# Substitutions in a minibinder against TonB

The target is the energy transducer TonB from Cellvibrio fontiphilus: MKKSTMALTLLLAGCSSTPTTQKIPHYHPTPSIIQSSESPIYWLSDVVVPPDYPRAALINGVEGCAKIGFTIAPDGTTADPFVMQSFPEGIFDKVSIETALKLTFKPSDTNTNRVAVISSNIFTYGQSNRSFESLSAKCK

The starting design is a 68-residue minibinder: LKEPKMVFGSLSGGLLEPREDGTEPTRVFFAQVREEDDELIYTMVEVDVYDEEEFEKKKEEFKKEIKK

Modelled complex:
């Protein structure tokens, strides 16, 4: 019994100005381990939040993706986000970075020592007639 | 926003626990967005899908739910 569980959530999303660049968490030293689909799993998702669709893109029907890299710190929070790829350039970067900073992670069974890693995620942004795969492919 | 819009957002990339055959899900958020009093209102569901066929099925289910 899983996953057909649609959690119907009513959210009020204000027009939050997201000016920027205030305090982005920094973690040093930069991890040497990279978590990817071909590596061991060091960290698994814990808190996942929906990305915000940018208002101008929503209104104008703009769709796309952004692949964001980030450090997963030993406490399971994220730090040092950066854009690896995006499409269209510049449209979804900021909202995807902001979402990445809200993600948290829990260590996998193979990472009880909470080793920090660099990982990444692809965020997609689509509207009603769009296939998911056509968007994600542009950021792989 | 003149009329409600249906959108989706998703994330993938090896962060979600794969099922037994090694396939990782994509976490998808389907939403209807409407504007009231200069604020955007979201009605949203979260699902995991493993392929495009399942994504399209869940999208149609969501469309039906928001048309009630």
């Amino acid at each position: 019994m899983k996953k057909s569980t649609m959690a119907l959530t009513l959210l009020l999303a204000g027009c939050s100005s997201t000016p920027t660049t205030q305090k982005i968490p920094h973690y040093h030293p930069t991890p040497s381990i990279i978590q990817s689909s071909e590596s061991p799993i060091y960290w698994l998702s814990d808190v996942v939040v929906p990305p915000d669709y940018p208002r101008a893109a929503l209104i104008n029907g703009v769709e796309g993706c952004a692949k964001i890299g980030f450090t997963i710190a030993p406490d399971g929070t994220t730090a040092d986000p950066f854009v690896m790829q995006s499409f269209p350039e510049g449209i979804f970067d900021k909202v995807s970075i902001e979402t990445a900073l809200k993600l948290t992670f829990k260590p996998s069974d193979t990472n009880t020592n909470r080793v920090a890693v660099i990982s990444s995620n692809i965020f997609t942004y689509g509207q009603s007639n769009r296939s998911f795969e056509s968007l994600s492919a542009k950021c792989k | 926003l003149k009329e409600p819009k249906m959108v989706f957002g998703s994330l993938s990339g090896g962060l979600l626990e794969p099922r037994e055959d090694g396939t990782e899900p994509t976490r998808v958020f389907f939403a209807q967005v409407r504007e009231e009093d200069d604020e955007l209102i979201y009605t949203m569901v979260e699902v995991d899908v493993y392929d495009e066929e399942e994504f399209e099925k869940k999208k149609e289910e969501f469309k039906k739910e928001i048309k009630k």

The binder's first strand pairs with the target strand running from N121 to G126. Around that pairing lie the target's V48 to Y53 loop, a helix carrying R55 and L58, and another carrying F132 and L135. All structures and outcomes here are predictions, with no measured affinities behind them.

Each step makes one substitution in the parent sequence, meaning the best design so far. The parent stays the same unless a substitution improves on it.

## The outer strands and the loop after strand 1

The first step, I to W at position 41, gives a far poorer predicted binder. Binder I41, on strand 3, has no steady contact with the target, and with tryptophan there the complex cannot be modelled with confidence. The large ring may disturb the binder's own fold, but the contacts cannot tell us.

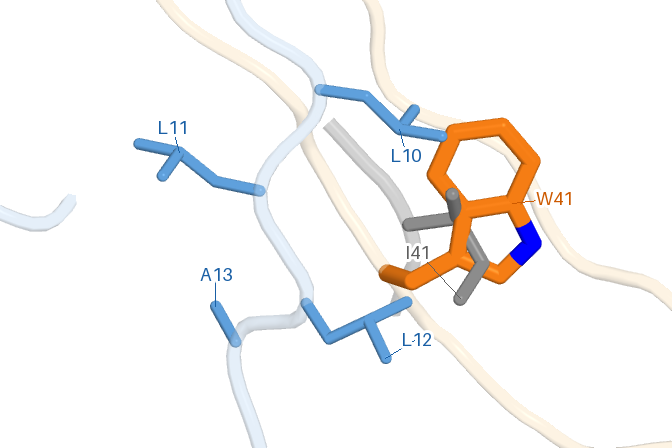
I to W at position 41, overlaid on the parent's pose, with the old side chain gray, the new one orange and target L10, L11, L12 and A13 blue. The close-ups each come from a single predicted structure, whose polar contacts are dashed; the description keeps to bonds found in a majority of the models.

With V to F at position 33, the modelled interaction gets weaker. Both side chains rest against target L58 from strand 2, but binder K5 loses its hydrogen bond to the L58 backbone and binder L40 leaves target R55. The ring probably crowds its neighbours.

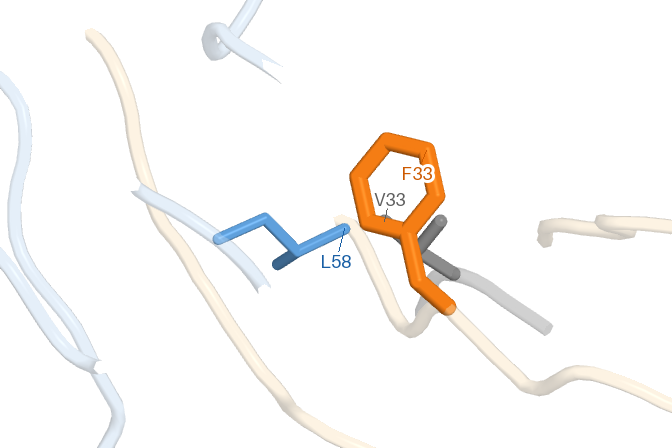
V to F at position 33, beside target L58.

Next, L to F at position 16 produces a better predicted binder. The leucine in this loop only grazes target L44 and S45, whereas phenylalanine lies against target S45 and V48, plausibly covering surface that was out of reach. Elsewhere, binder E52 gains a hydrogen bond to target S131 and binder K59 loses one to the target R130 backbone. F16 joins the parent sequence.

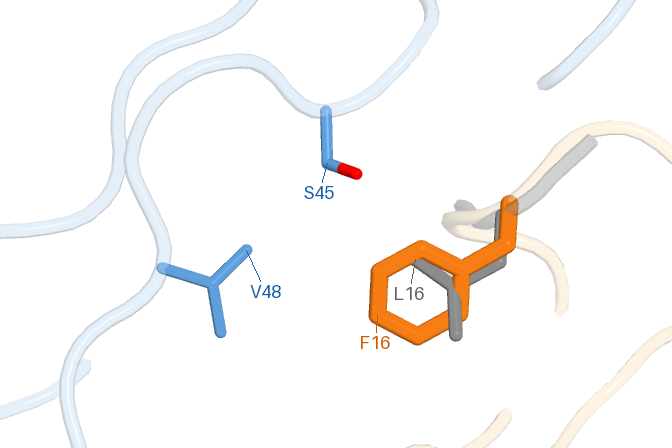
L to F at position 16, with target S45 and V48.

## The helix and strand 1

F to M at position 55 is inferior by the score. This helix position still touches target F132, but binder M6 and K59 lose their contacts with target S128, and the bond from binder E52 to target S131 goes. A rigid ring may seat the helix better than a flexible chain does.

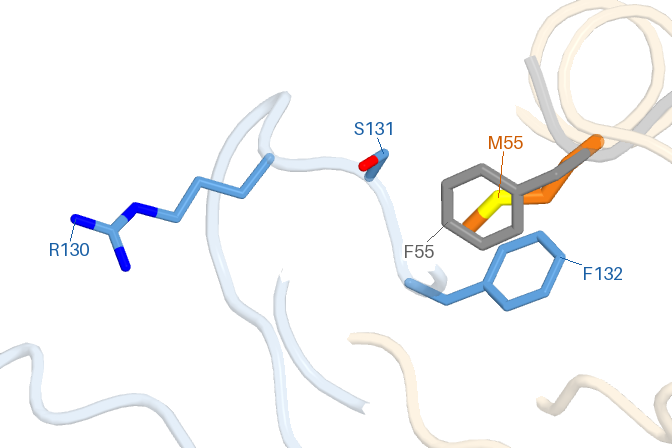
F to M at position 55, with target R130, S131 and F132.

Changing L to K at position 11 makes the modelled interaction much weaker. From strand 1, leucine sits among target V48, L103, N121 and F123. Lysine keeps all but V48, and the binder shifts on the target. The likely cost is placing a charge in a mostly hydrophobic pocket.

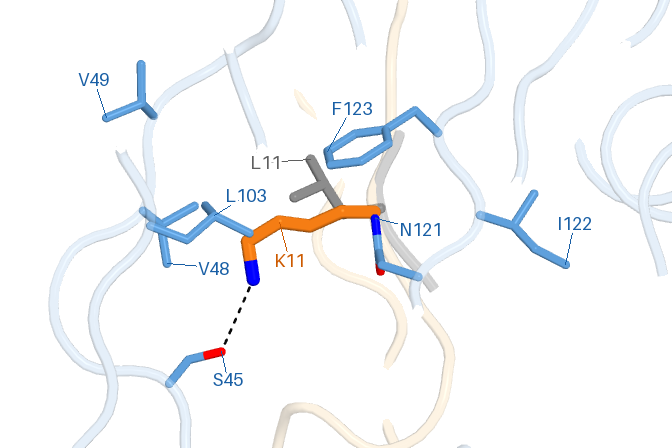
L to K at position 11, with target residues including V48, L103, N121 and F123.

K to W at position 59 leaves the design level by the score. Tryptophan, like lysine, hydrogen-bonds to the target S128 backbone from the helix. Binder K63 picks up a bond to target N129 while binder M6 leaves target S128. The positive charge at 59 appears dispensable.

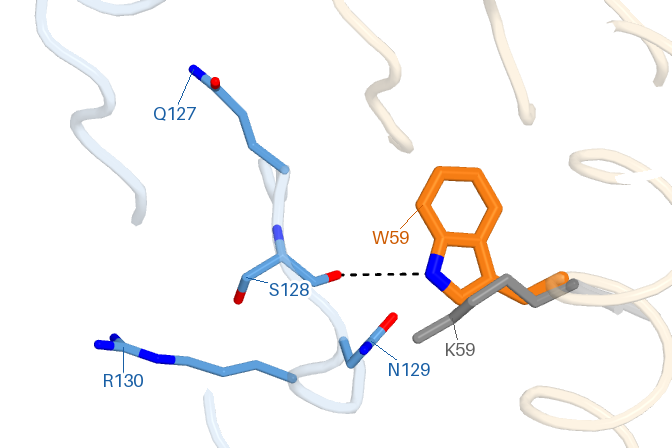
K to W at position 59, near target Q127 to R130.

After F to G at position 8, the design is a much poorer predicted binder. The backbone hydrogen bond to target G126 survives, but the ring's packing against target G126, R130, F132 and L135 is gone. Glycine also favors strands poorly, so both lost bulk and added flexibility could contribute.

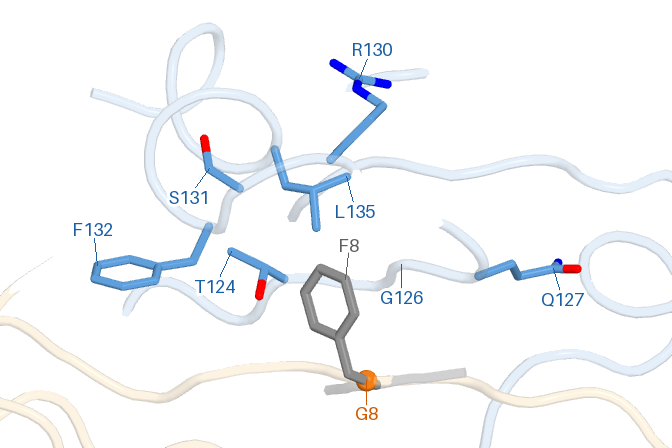
F to G at position 8, with target residues including G126, R130, F132 and L135.

The substitution S to A at position 10 strengthens the modelled interaction. Serine's side chain hydrogen-bonds to target T124. Alanine gives that up, keeps the backbone pairing with T124 and contacts target F132. Binder F8 also gains target T124 while leaving R130, and binder L11 leaves target V48. A methyl group seems to suit the space beside the F132 ring better than a hydroxyl. The parent sequence now carries A10 and F16.

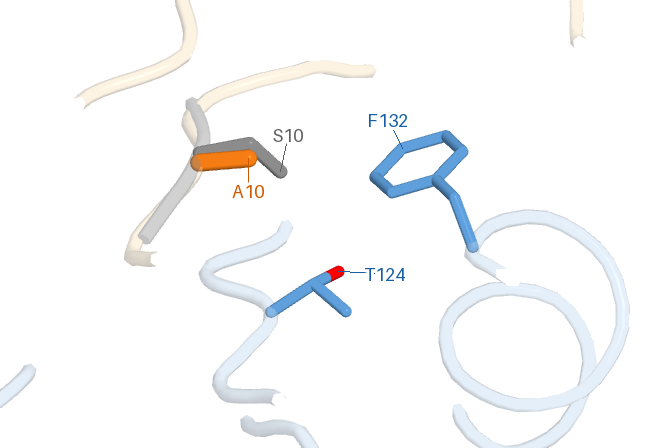
S to A at position 10, with target T124 and F132.

Back at strand 1's aromatic residue, F to L at position 8 is neither superior nor inferior by the score. Leucine keeps the backbone bond and packing at target G126, but loses target T124, Y125, F132 and L135. Those ring contacts are apparently not essential as long as a substantial hydrophobic side chain remains.

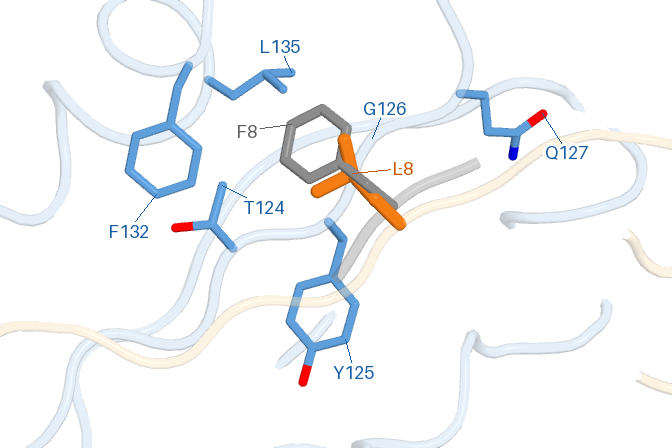
F to L at position 8, with target T124 to Q127, F132 and L135.

## Across the sheet and its adjoining loop

M to E at position 44 makes an equally good predicted binder. Either side chain reaches from strand 3 to target P50, and nothing else changes. The contact may be exposed enough for the carboxylate to stay in water.

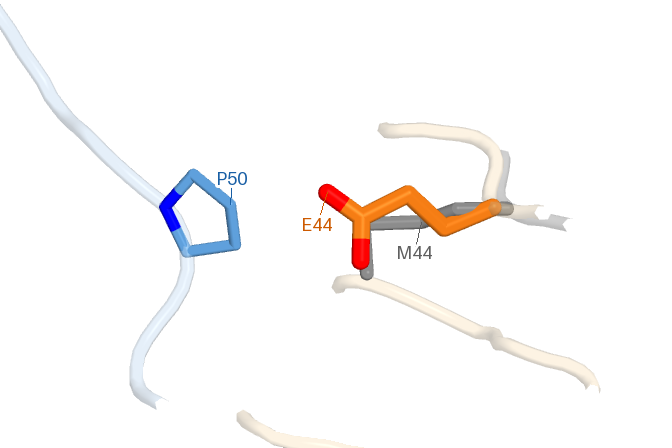
M to E at position 44, beside target P50.

The modelled interaction holds steady with E to K at position 17. Glutamate lies against target L44, which lysine hardly reaches, and the neighbouring binder P18 gains a contact with target P40. Tolerance of a charge reversal suggests that this loop position has no important electrostatic partner.

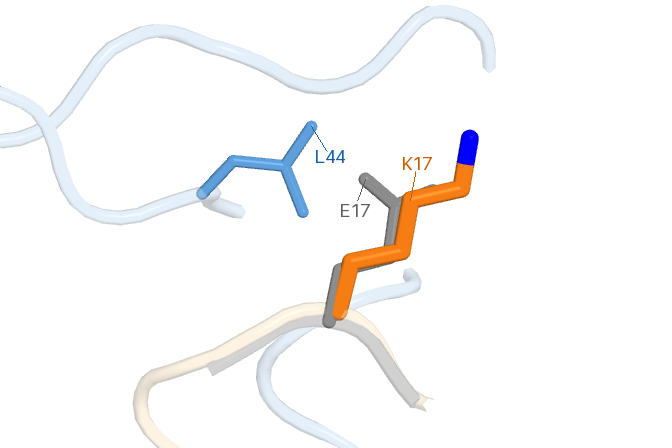
E to K at position 17, beside target L44.

E to P at position 46 comes out about even by the score. Neither residue makes a lasting target contact. Proline often disrupts strands, but this spot on strand 3 seems to accommodate it.

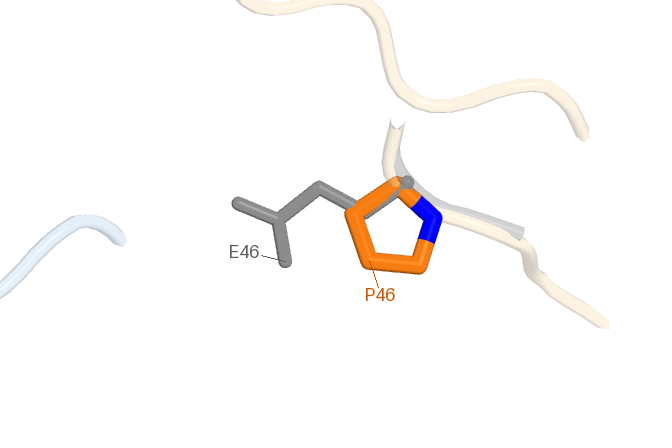
E to P at position 46, with no target residue close enough to be drawn.

Repeating F to G at position 8, now with A10 present, again gives a far poorer predicted binder. Only the backbone bond to target G126 remains at this position. The pose moves, and binder F29 loses target V48 and V49. Since leucine is tolerated, the problem is probably the absence of a side chain to fill space and steady the strand.

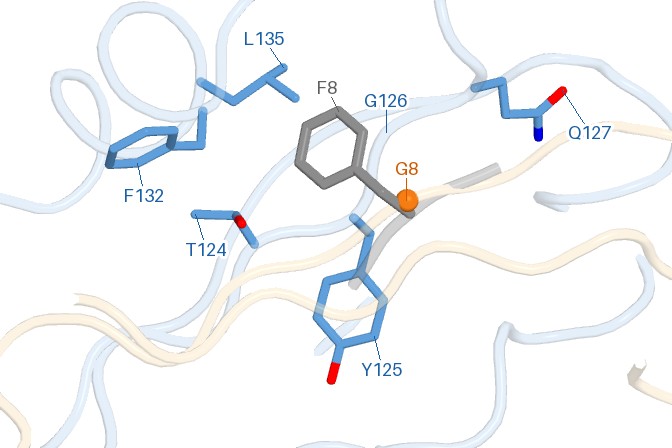
F to G at position 8 in the A10 parent, with target T124 to Q127, F132 and L135.

## Around target F132 and the V48 to Y53 loop

F to W at position 55 is far inferior by the score. Phenylalanine packs against target F132, while the tryptophan variant yields no reliable binding pose. With methionine also falling short, this position appears to need a particular size and shape, and hydrophobicity alone is not enough.

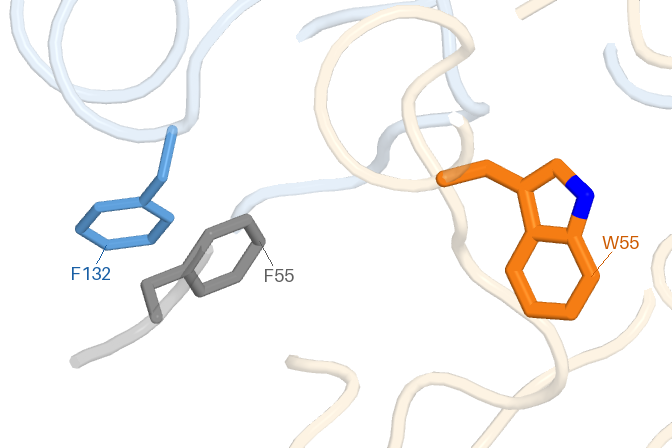
F to W at position 55, overlaid on the parent's pose beside target F132.

The modelled interaction weakens with R to P at position 27. Arginine on strand 2 only brushes target V48, and proline has no steady contact. The larger changes are indirect: binder L11 and S12 lose target N121, and binder L15 trades target F105 for Q35 and I41. Proline may distort the sheet and displace the nearby loop.

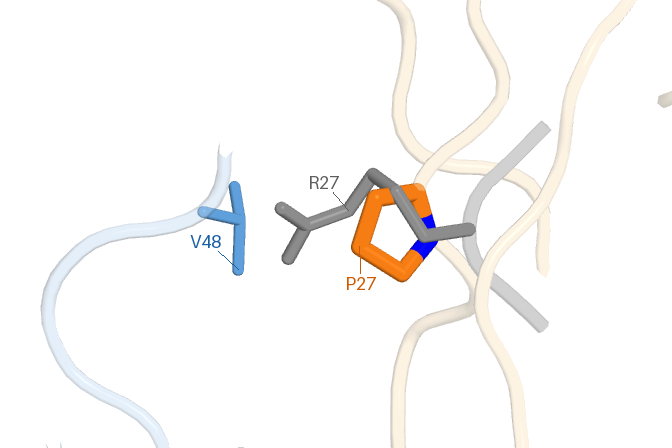
R to P at position 27, near target V48.

G to M at position 9 is superior by the score. Glycine scarcely meets target P51 and T124, while methionine extends from strand 1 to target P51, Y53 and Y125. Binder L11 and F29 give up P51, binder Y42 gains a hydrogen bond to the target Y53 backbone, and binder L40 reaches target L58. Methionine probably fills a hollow among these rings, and may also steady the strand. M9 joins A10 and F16 in the parent sequence.

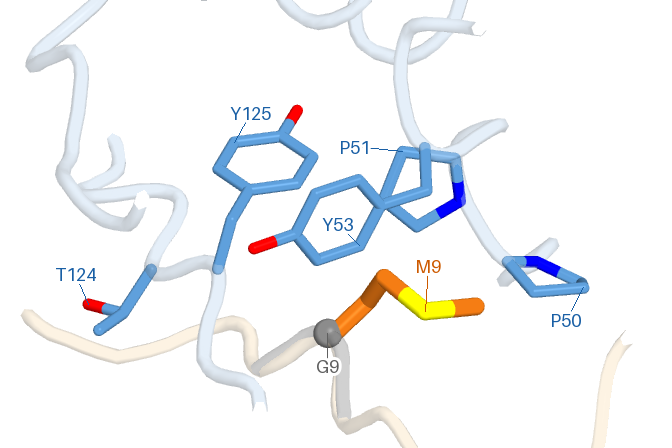
G to M at position 9, with target P50, P51, Y53, T124 and Y125.

## Strand 1 and the loop that follows it

With L to H at position 15, the predicted binder is about as good as before. Histidine keeps the backbone pairing with target S45 and the contact with target F105, and adds target W43, L44 and a hydrogen bond to target S119. Meanwhile binder L11, S12 and this position all lose target N121. The gains and losses may simply cancel.

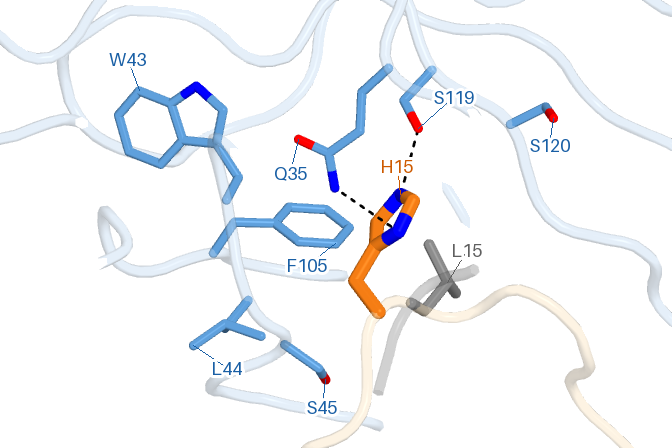
L to H at position 15, with target residues including W43, L44, S45, F105 and S119.

K to R at position 5 leaves the modelled interaction essentially unchanged. Both residues lie against target L58, and arginine adds hydrogen bonds to the backbone of target L58 and I59. Such bonds at the rim compete with water, which could explain why they earn nothing.

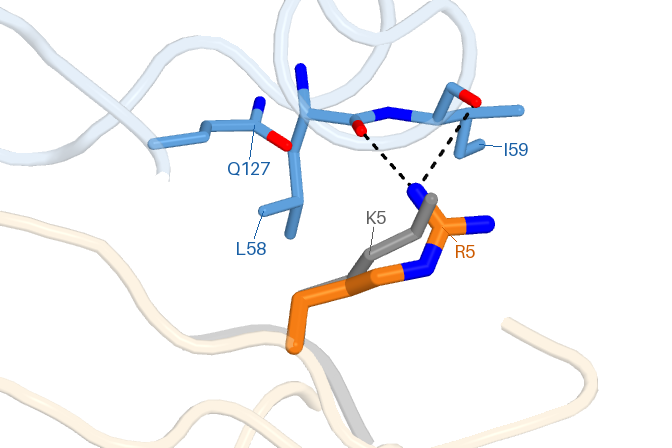
K to R at position 5, with target L58, I59 and Q127.

S to P at position 12 results in a far poorer predicted binder. Serine's backbone hydrogen-bonds to target N121 and I122, whereas proline merely touches I122. Binder F8 also loses target T124 and L135. Proline has no backbone NH to donate and restricts the chain, so it likely opens this end of the strand pairing.

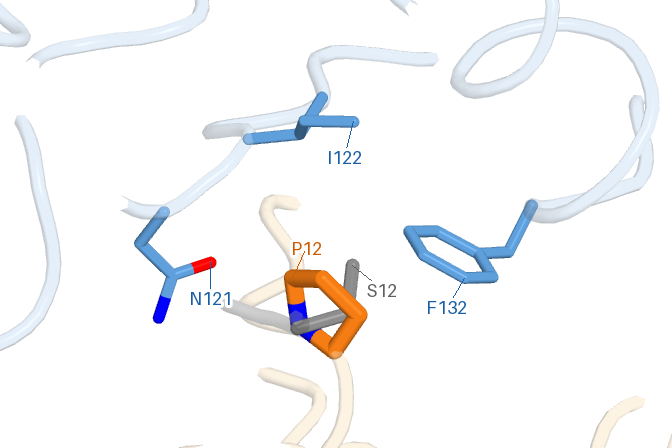
S to P at position 12, with target N121, I122 and F132.

## The whole interface

The best design combines G to M at position 9, S to A at position 10 and L to F at position 16. It is a far better predicted binder than the starting design, and its interface is modelled with confidence.

Its sequence is: LKEPKMVFMALSGGLFEPREDGTEPTRVFFAQVREEDDELIYTMVEVDVYDEEEFEKKKEEFKKEIKK

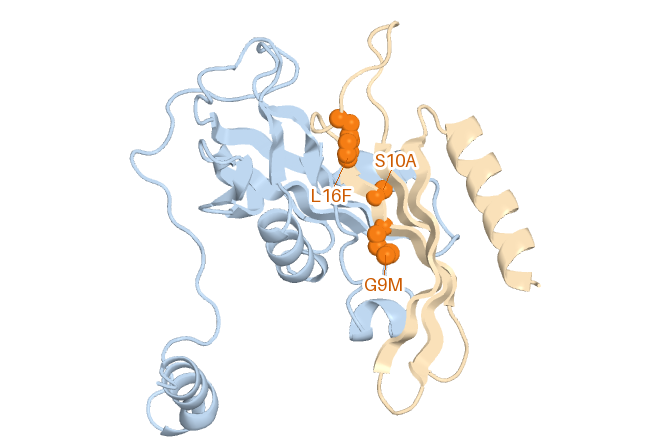
The final complex, with the target pale blue, the binder pale orange and the side chains that differ from the start as orange spheres.

The predictions favor an intact strand pairing, with binder positions 8, 10 and 12 bonded through the backbone to target G126, T124 and I122. Along that strand, they favor a sizeable hydrophobic residue at 8 (F or L), methionine at 9 against target P51, Y53 and Y125, alanine at 10 beside target F132, and leucine at 11 against target L103 and F123.

Beyond the strand, they favor phenylalanine at binder position 16 over target S45 and V48, phenylalanine at 55 against target F132, and a compact valine at 33 by target L58. Binder positions 5, 15, 17, 44, 46 and 59 each accept the one alternative tried, without gain.

The models argue against glycine at binder position 8, lysine in the pocket at 11, proline at 12 or 27, phenylalanine at 33, tryptophan at 41, and either methionine or tryptophan at 55. Overall, they favor closely fitted nonpolar side chains on a well-paired strand over extra hydrogen bonds at the rim.